The target is a bacterial glutaredoxin.

Target sequence: MTTLTLFTRERCHLCEEAHAALERVRARLPFELAVVDLDREAGPEKRALYDWEVPVVELDGRKIMKYRVDERRLERLLSGPE

Starting nanobody sequence: EVQLVESGGGLVQPGRSLTLSCAASGSISSLDIMGWYRQAPGKQRELVAAIVESVTVYADSVKGRFTISRDNAKNSIYLQMNSLRPEDTALYYCARRRPGYNNEPYWGQGTQVTVSS

Backbone model:
Amino acid sequence: MTTLTLFTRERCHLCEEAHAALERVRARLPFELAVVDLDREAGPEKRALYDWEVPVVELDGRKIMKYRVDERRLERLLSGPE
Amino acid sequence: EVQLVESGGGLVQPGRSLTLSCAASGSISSLDIMGWYRQAPGKQRELVAAIVESVTVYADSVKGRFTISRDNAKNSIYLQMNSLRPEDTALYYCARRRPGYNNEPYWGQGTQVTVSS
């Protein structure tokens, strides 16, 4: 089961848009989604690394997107190796 | 209210070193996220290095070449930049985000680093 993690921040319009985009893709391609509040739930490394970049999407621990979710690119990534 | 002043930029040849300094006008806490960011013309501002508590993080492009450090006695952070490359050319900003909910970051004015033959 593929797991995506969305690092987010409260009162963040881009974060709300990214979350909605992930849920739209999830309706078509199943994956596990973890939503992590950067300020309250992330450890110091992620807080330092992503402070300026939220929303950030990780796939299996690797950053794959920031700011906005490209749904078509995400679908390609989730469809496996080419 | 804290002001951040960067210094140490300049024109250097590839392969050389520079040290950037960022001095805060008031007290900084180890719980603050302090960092160096850079913006080249036509590009988005990007993380270079950051420090909070004893944790340091680096952009992949600078790992092994740059080192961030903090001197609490001087309310300052530093960026040691070794083995500079032309792609490191950018305006370098110091930034601070206080701990807490929905805090906006504070930014310095920036210091220019130009790496060119």

Nothing was assayed; all structures and effects on binding are a model's predictions.

The first mutant changed the binder's V to I at position 57, R to Q at position 97 and Y to H at position 101. It underperformed the starting design in silico. Binder V57 had rested against target E45, A48 and L49, R97 had formed a salt bridge with target D51, and Y101 had hydrogen-bonded to target E10. The mutant could not be placed reliably, though neutral Q would necessarily forfeit the salt bridge.

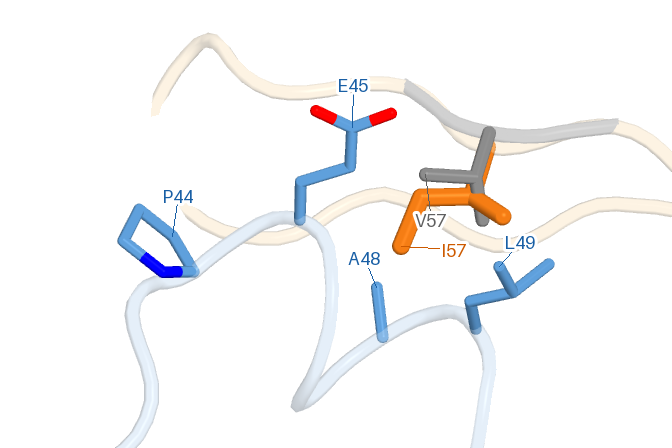
V (gray) to I (orange) at position 57, overlaid on the earlier pose, with target P44, E45, A48 and L49 in blue. Each close-up shows one of several predicted models, with close polar atoms joined by dashes; some don't hold up in repeat predictions, and the text doesn't count them.

With V to I at position 57 and Y to V at position 101, predicted affinity was about unchanged, and the start remained the running best. The pose was uncertain, but the apparent tolerance of I57 and of losing Y101 hinted that R97 explained the previous drop.

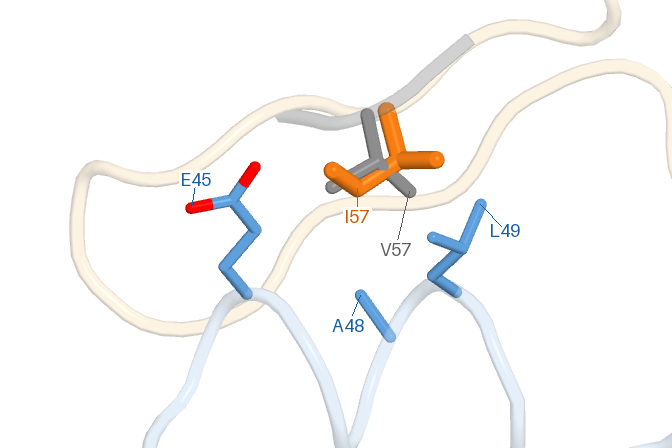
V to I at position 57, with target E45, A48 and L49.

Substituting I to V at position 33 and P to W at position 99 raised predicted affinity, and both were carried forward. In CDR1, the smaller V33 kept the contacts with target R47 and D51. In CDR3, P99 had lacked a steady partner, whereas W99 lay against target R47, and aromatic rings pair well with arginine. Binder L31 also gained a backbone hydrogen bond to target R47, while V52 reached target A48 and R97 reached target R9. Neither substitution was tested alone.

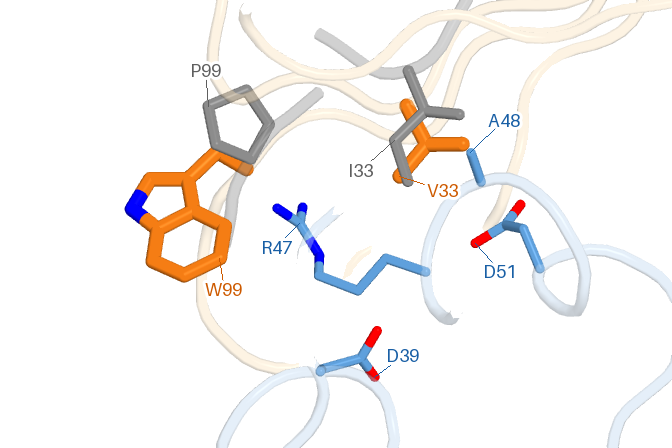
I to V at position 33 and P to W at position 99, with target D39, R47, A48 and D51.

Combining V to L at position 57, R to G at position 97 and Y to W at position 101 sent computed binding far down. No dependable pose emerged. Binder Y101 no longer had a steady contact to lose, so removing the salt bridge to target D51 or disturbing the fit against target A48 and L49 seemed likelier causes.

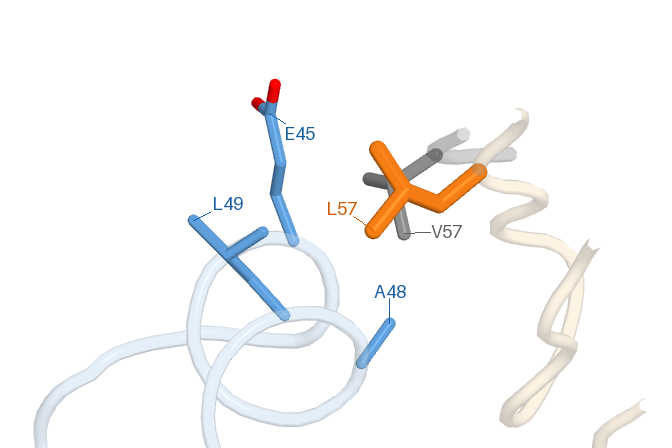
V to L at position 57, with target E45, A48 and L49.

A mutant with V to Y at position 33 and R to Q at position 97 greatly underperformed the running best in silico. Both original residues had touched target D51. The new arrangement was unresolved, but added bulk and lost positive charge beside that acidic residue could both have hurt.

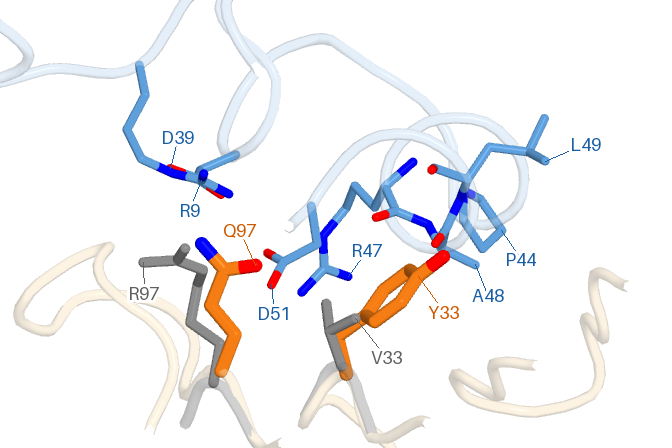
V to Y at position 33 and R to Q at position 97, overlaid on the earlier pose near target R9, R47 and D51.

After V to W at position 33, V to I at position 52 and R to Y at position 97, the modelled interface deteriorated sharply. Binder V33 had fitted against target R47 and D51, and V52 against target P44 and A48. Larger residues may have crowded these spots while the salt bridge disappeared, although no trustworthy structure showed this.

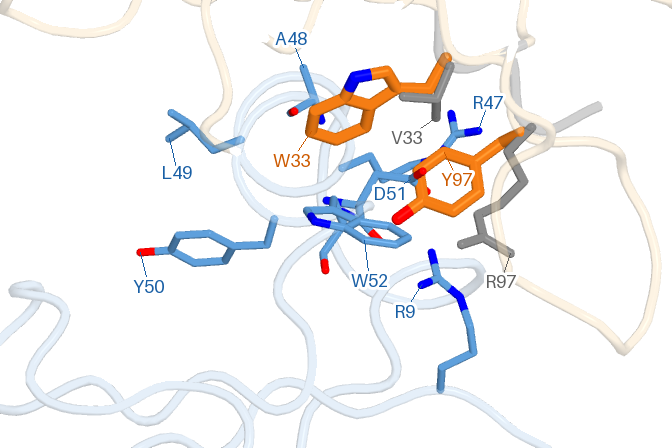
V to W at position 33 and R to Y at position 97, overlaid on the earlier pose near target R47, D51 and W52.

Pairing V to Y at position 33 with E to K at position 53 lowered predicted affinity. The binder adopted a different pose, with Y33 against target H19 and K53 against target E16. Since E53 had only grazed target P44, one reading is that the ring did not fit where V33 had met target R47 and D51.

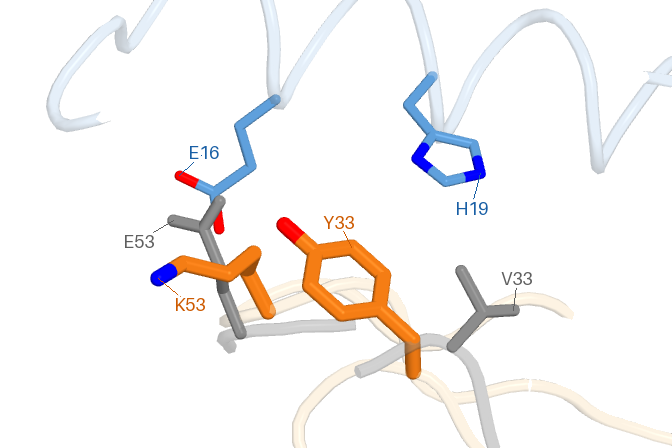
V to Y at position 33 and E to K at position 53, with the old binder overlaid on the new pose near target E16 and H19.

The substitutions L to H at position 31, V to I at position 52 and Y to N at position 101 gave much lower predicted affinity. The model could not settle on a placement. Binder L31 had bonded to target R47 through the backbone and V52 had touched target P44 and A48, making both stronger suspects than the unengaged Y101.

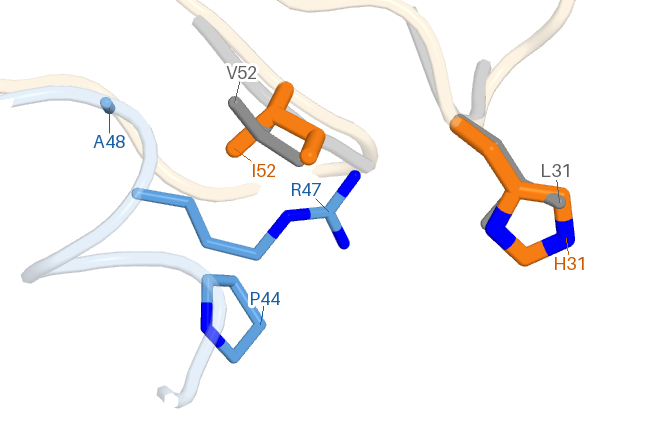
L to H at position 31 and V to I at position 52, with target P44, R47 and A48.

When V to I at position 52 came with Y to H at position 101, computed binding went down steeply. The pose was again doubtful. With L31 intact and Y101 making no lasting contact, this suggested little room for an extra carbon against target P44 and A48.

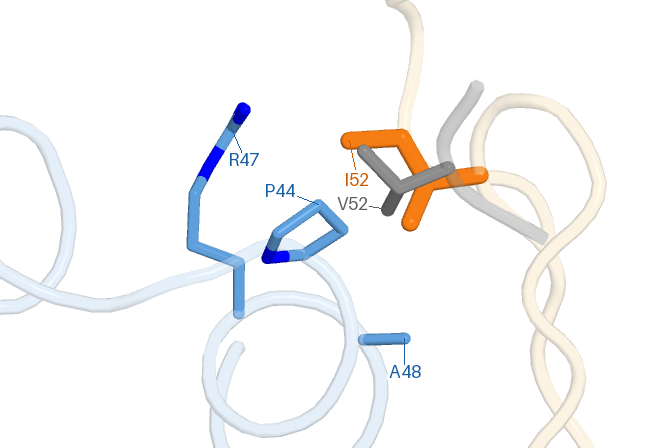
V to I at position 52, with target P44, R47 and A48.

Another mutant joined V to I at position 52 with E to P at position 53, and its predicted affinity fell a long way. Its contacts could not be established. Besides possible crowding at target P44 and A48, proline may have distorted the CDR2 backbone.

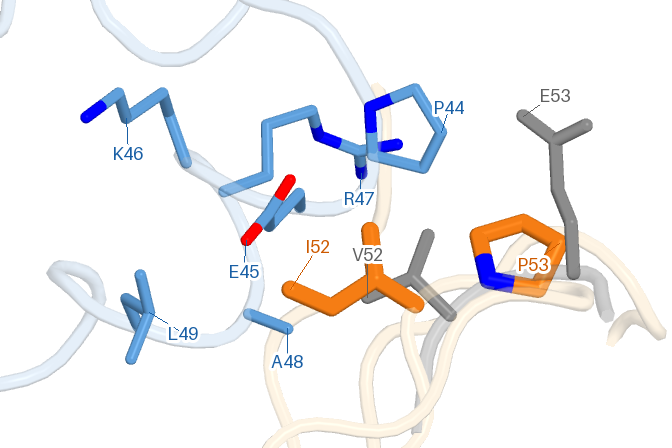
V to I at position 52 and E to P at position 53, overlaid on the earlier pose near target P44, R47 and A48.

With G to S at position 100 and N to S at position 102, the modelled interface improved, giving a new running best. Neither serine held a steady contact, and of the old residues only N102 had brushed the target, at E10 and R11. Elsewhere, binder V52, E53 and W99 gained contacts with target R47, P44 and D39, respectively. The benefit may have come indirectly, through the shape of CDR3.

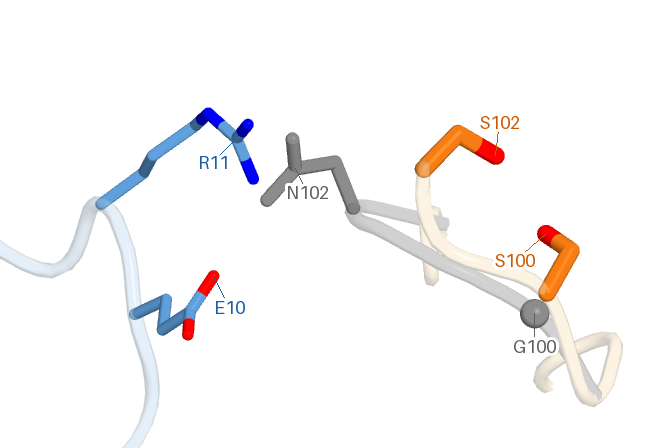
G to S at position 100 and N to S at position 102, with target E10 and R11.

Changing V to F at position 33, V to I at position 57 and W to L at position 99 made predicted affinity far lower. No credible pose was found. Binder W99 had covered target D39 and R47 with a broad ring that leucine lacks, and F33 may have been too large beside target R47 and D51.

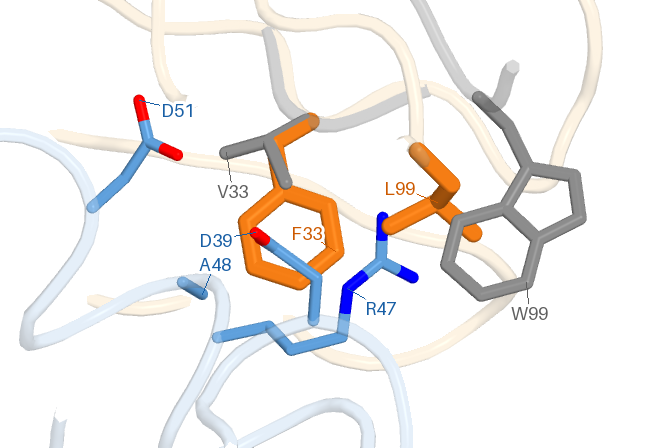
V to F at position 33 and W to L at position 99, overlaid on the earlier pose near target D39, R47 and D51.

The mutant carrying L to S at position 31 and Y to L at position 101 underperformed by a wide margin in silico. S31 kept the backbone hydrogen bond to target R47, and position 101 lost only a faint touch on target R11. However, the contacts just gained by binder V52, E53 and W99 vanished. The L31 side chain may have helped support the binding loops.

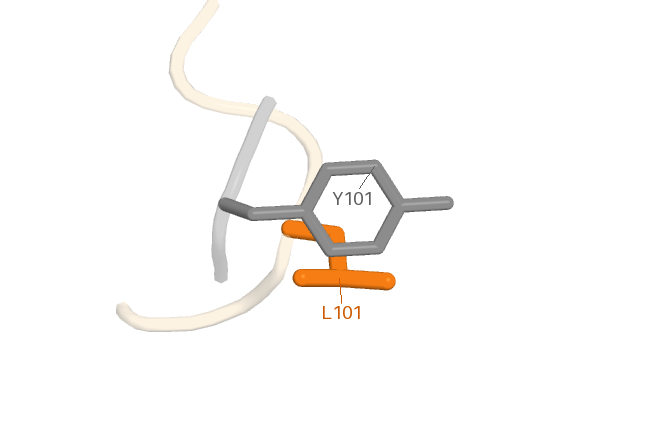
Y to L at position 101, with no target residue close enough to draw.

For L to F at position 31 plus V to N at position 33, computed binding went far down. The binder's position was unclear. Polar N may be a poor replacement for V against target R47 and D51, or F31 may have disturbed the backbone bond to target R47.

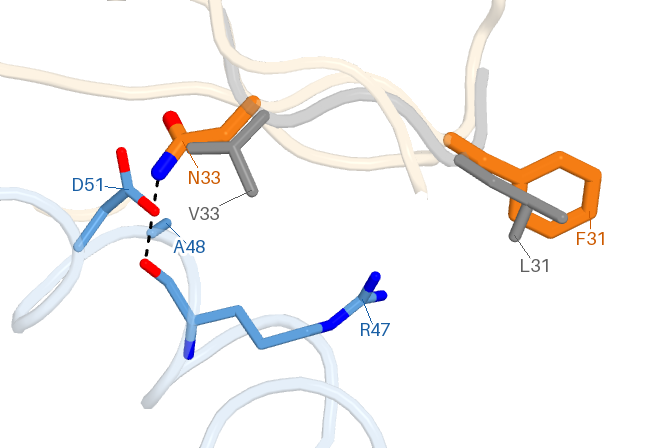
L to F at position 31 and V to N at position 33, with target R47, A48 and D51.

Introducing V to D at position 52 and E to L at position 53 made the modelled interface deteriorate severely, leaving no reliable pose. Binder V52 had nestled among target P44, R47 and A48, with E53 also on P44. Burying a charge against proline and alanine would probably be costly.

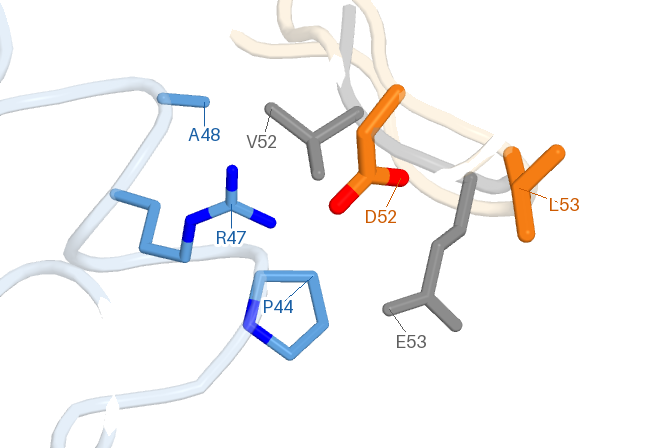
V to D at position 52 and E to L at position 53, overlaid on the earlier pose near target P44, R47 and A48.

Together, A to W at position 50, V to F at position 57 and R to Q at position 97 cut predicted affinity sharply. Binder A50 and V57 had both met the target helix at A48, where large rings may not fit, and Q could not preserve the salt bridge. The mutant's geometry was too uncertain to separate these effects.

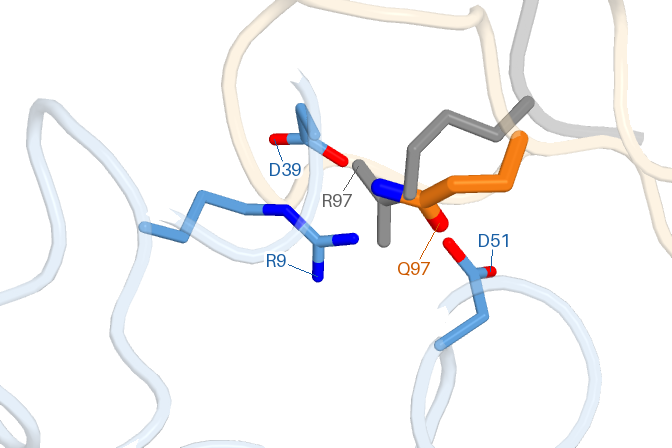
R to Q at position 97, overlaid on the earlier pose near target R9, D39 and D51.

A mutant with V to N at position 33 and N to Y at position 103 had far lower predicted affinity. It could not be positioned convincingly. Binder N103 had hydrogen-bonded to target D39, which a bulky ring might prevent, and N33 again replaced a nonpolar contact with target R47 and D51.

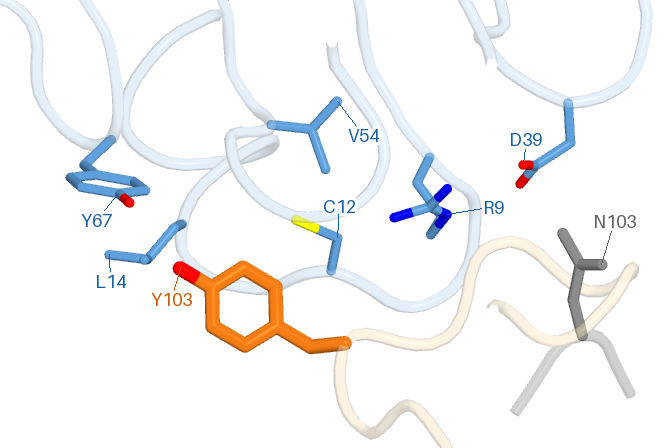
N to Y at position 103, overlaid on the earlier pose near target R9, C12 and D39.

The combination of R to I at position 98, Y to L at position 101 and P to G at position 105 outperformed the running best in silico and was kept. Position 98 still had no stable contact, L101 grazed target R40, and G105 just reached target W52. Binder A95 and R97 now also lay against target W52, and R97 added a hydrogen bond to the backbone of target D51, although E53 left target P44. Replacing proline may have let CDR3 settle closer. The presence of L101 here also pointed to S31 as the cause of the earlier loss.

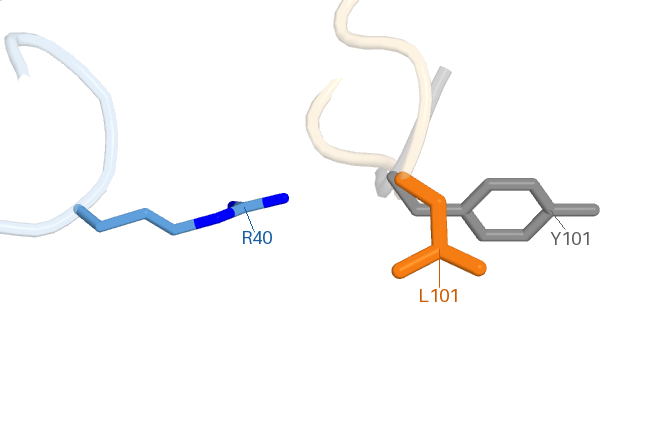
Y to L at position 101, with target R40.

With V to I at position 55, R to T at position 96 and S to P at position 100, predicted affinity fell steeply. Binder V55 had contacted target P44 and E45, R96 had skimmed target W52, and S100 had by now made a backbone hydrogen bond to target R40. Proline could have disrupted that bond, but without a firm pose the cause stayed open.

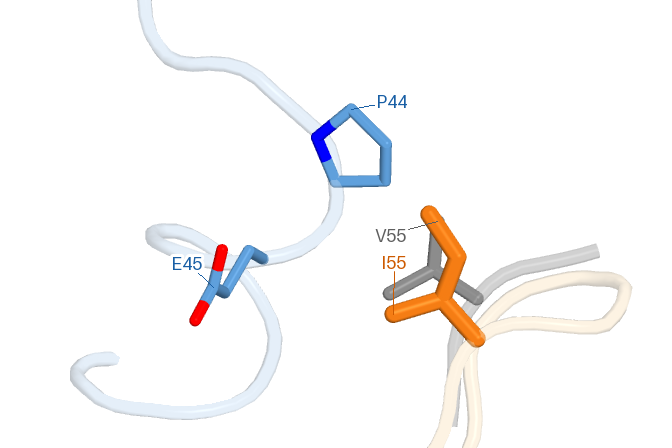
V to I at position 55, with target P44 and E45.

The best design overall carried V33, I98, W99, S100, L101, S102 and G105. It far outperformed the start in silico, and its interface was predicted with moderate confidence.

Final sequence: EVQLVESGGGLVQPGRSLTLSCAASGSISSLDVMGWYRQAPGKQRELVAAIVESVTVYADSVKGRFTISRDNAKNSIYLQMNSLRPEDTALYYCARRIWSLSNEGYWGQGTQVTVSS

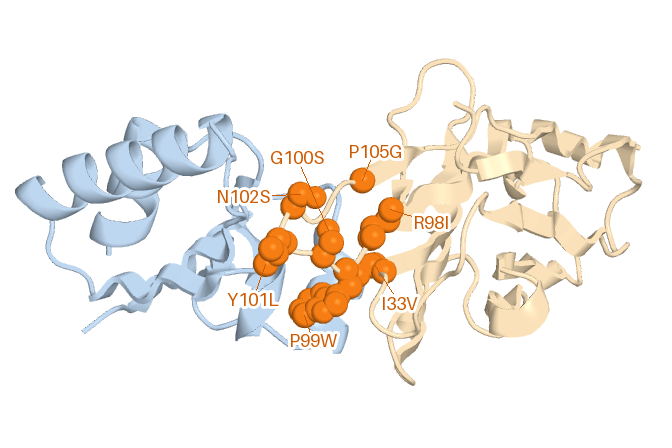
The whole final complex, with the target pale blue, the binder pale orange and side chains that differ from the start as orange spheres.

The predictions favored a binder with small nonpolar residues, A50, V52, V55 and V57, along the target helix from P44 to L49, and a compact V33 against target R47 and D51. They favored a positive R97 paired with target D51, despite the nearby like charge of target R9, and a broad aromatic W99 across target D39, R40 and R47. Binder Y37, A95, R97 and W107 surrounded target W52, binder L47 met target L49, and binder N103 met target D39. Backbone hydrogen bonds linked binder L31 and S100 to target R47 and R40.

CDR3 positions with little direct contact offered room for change. The predictions disfavored mutants that replaced R97, W99 or L31, put aromatic or polar residues at position 33, enlarged or charged position 52, or introduced proline at position 53 or 100. Because substitutions always came in groups, each of these preferences remains an inference.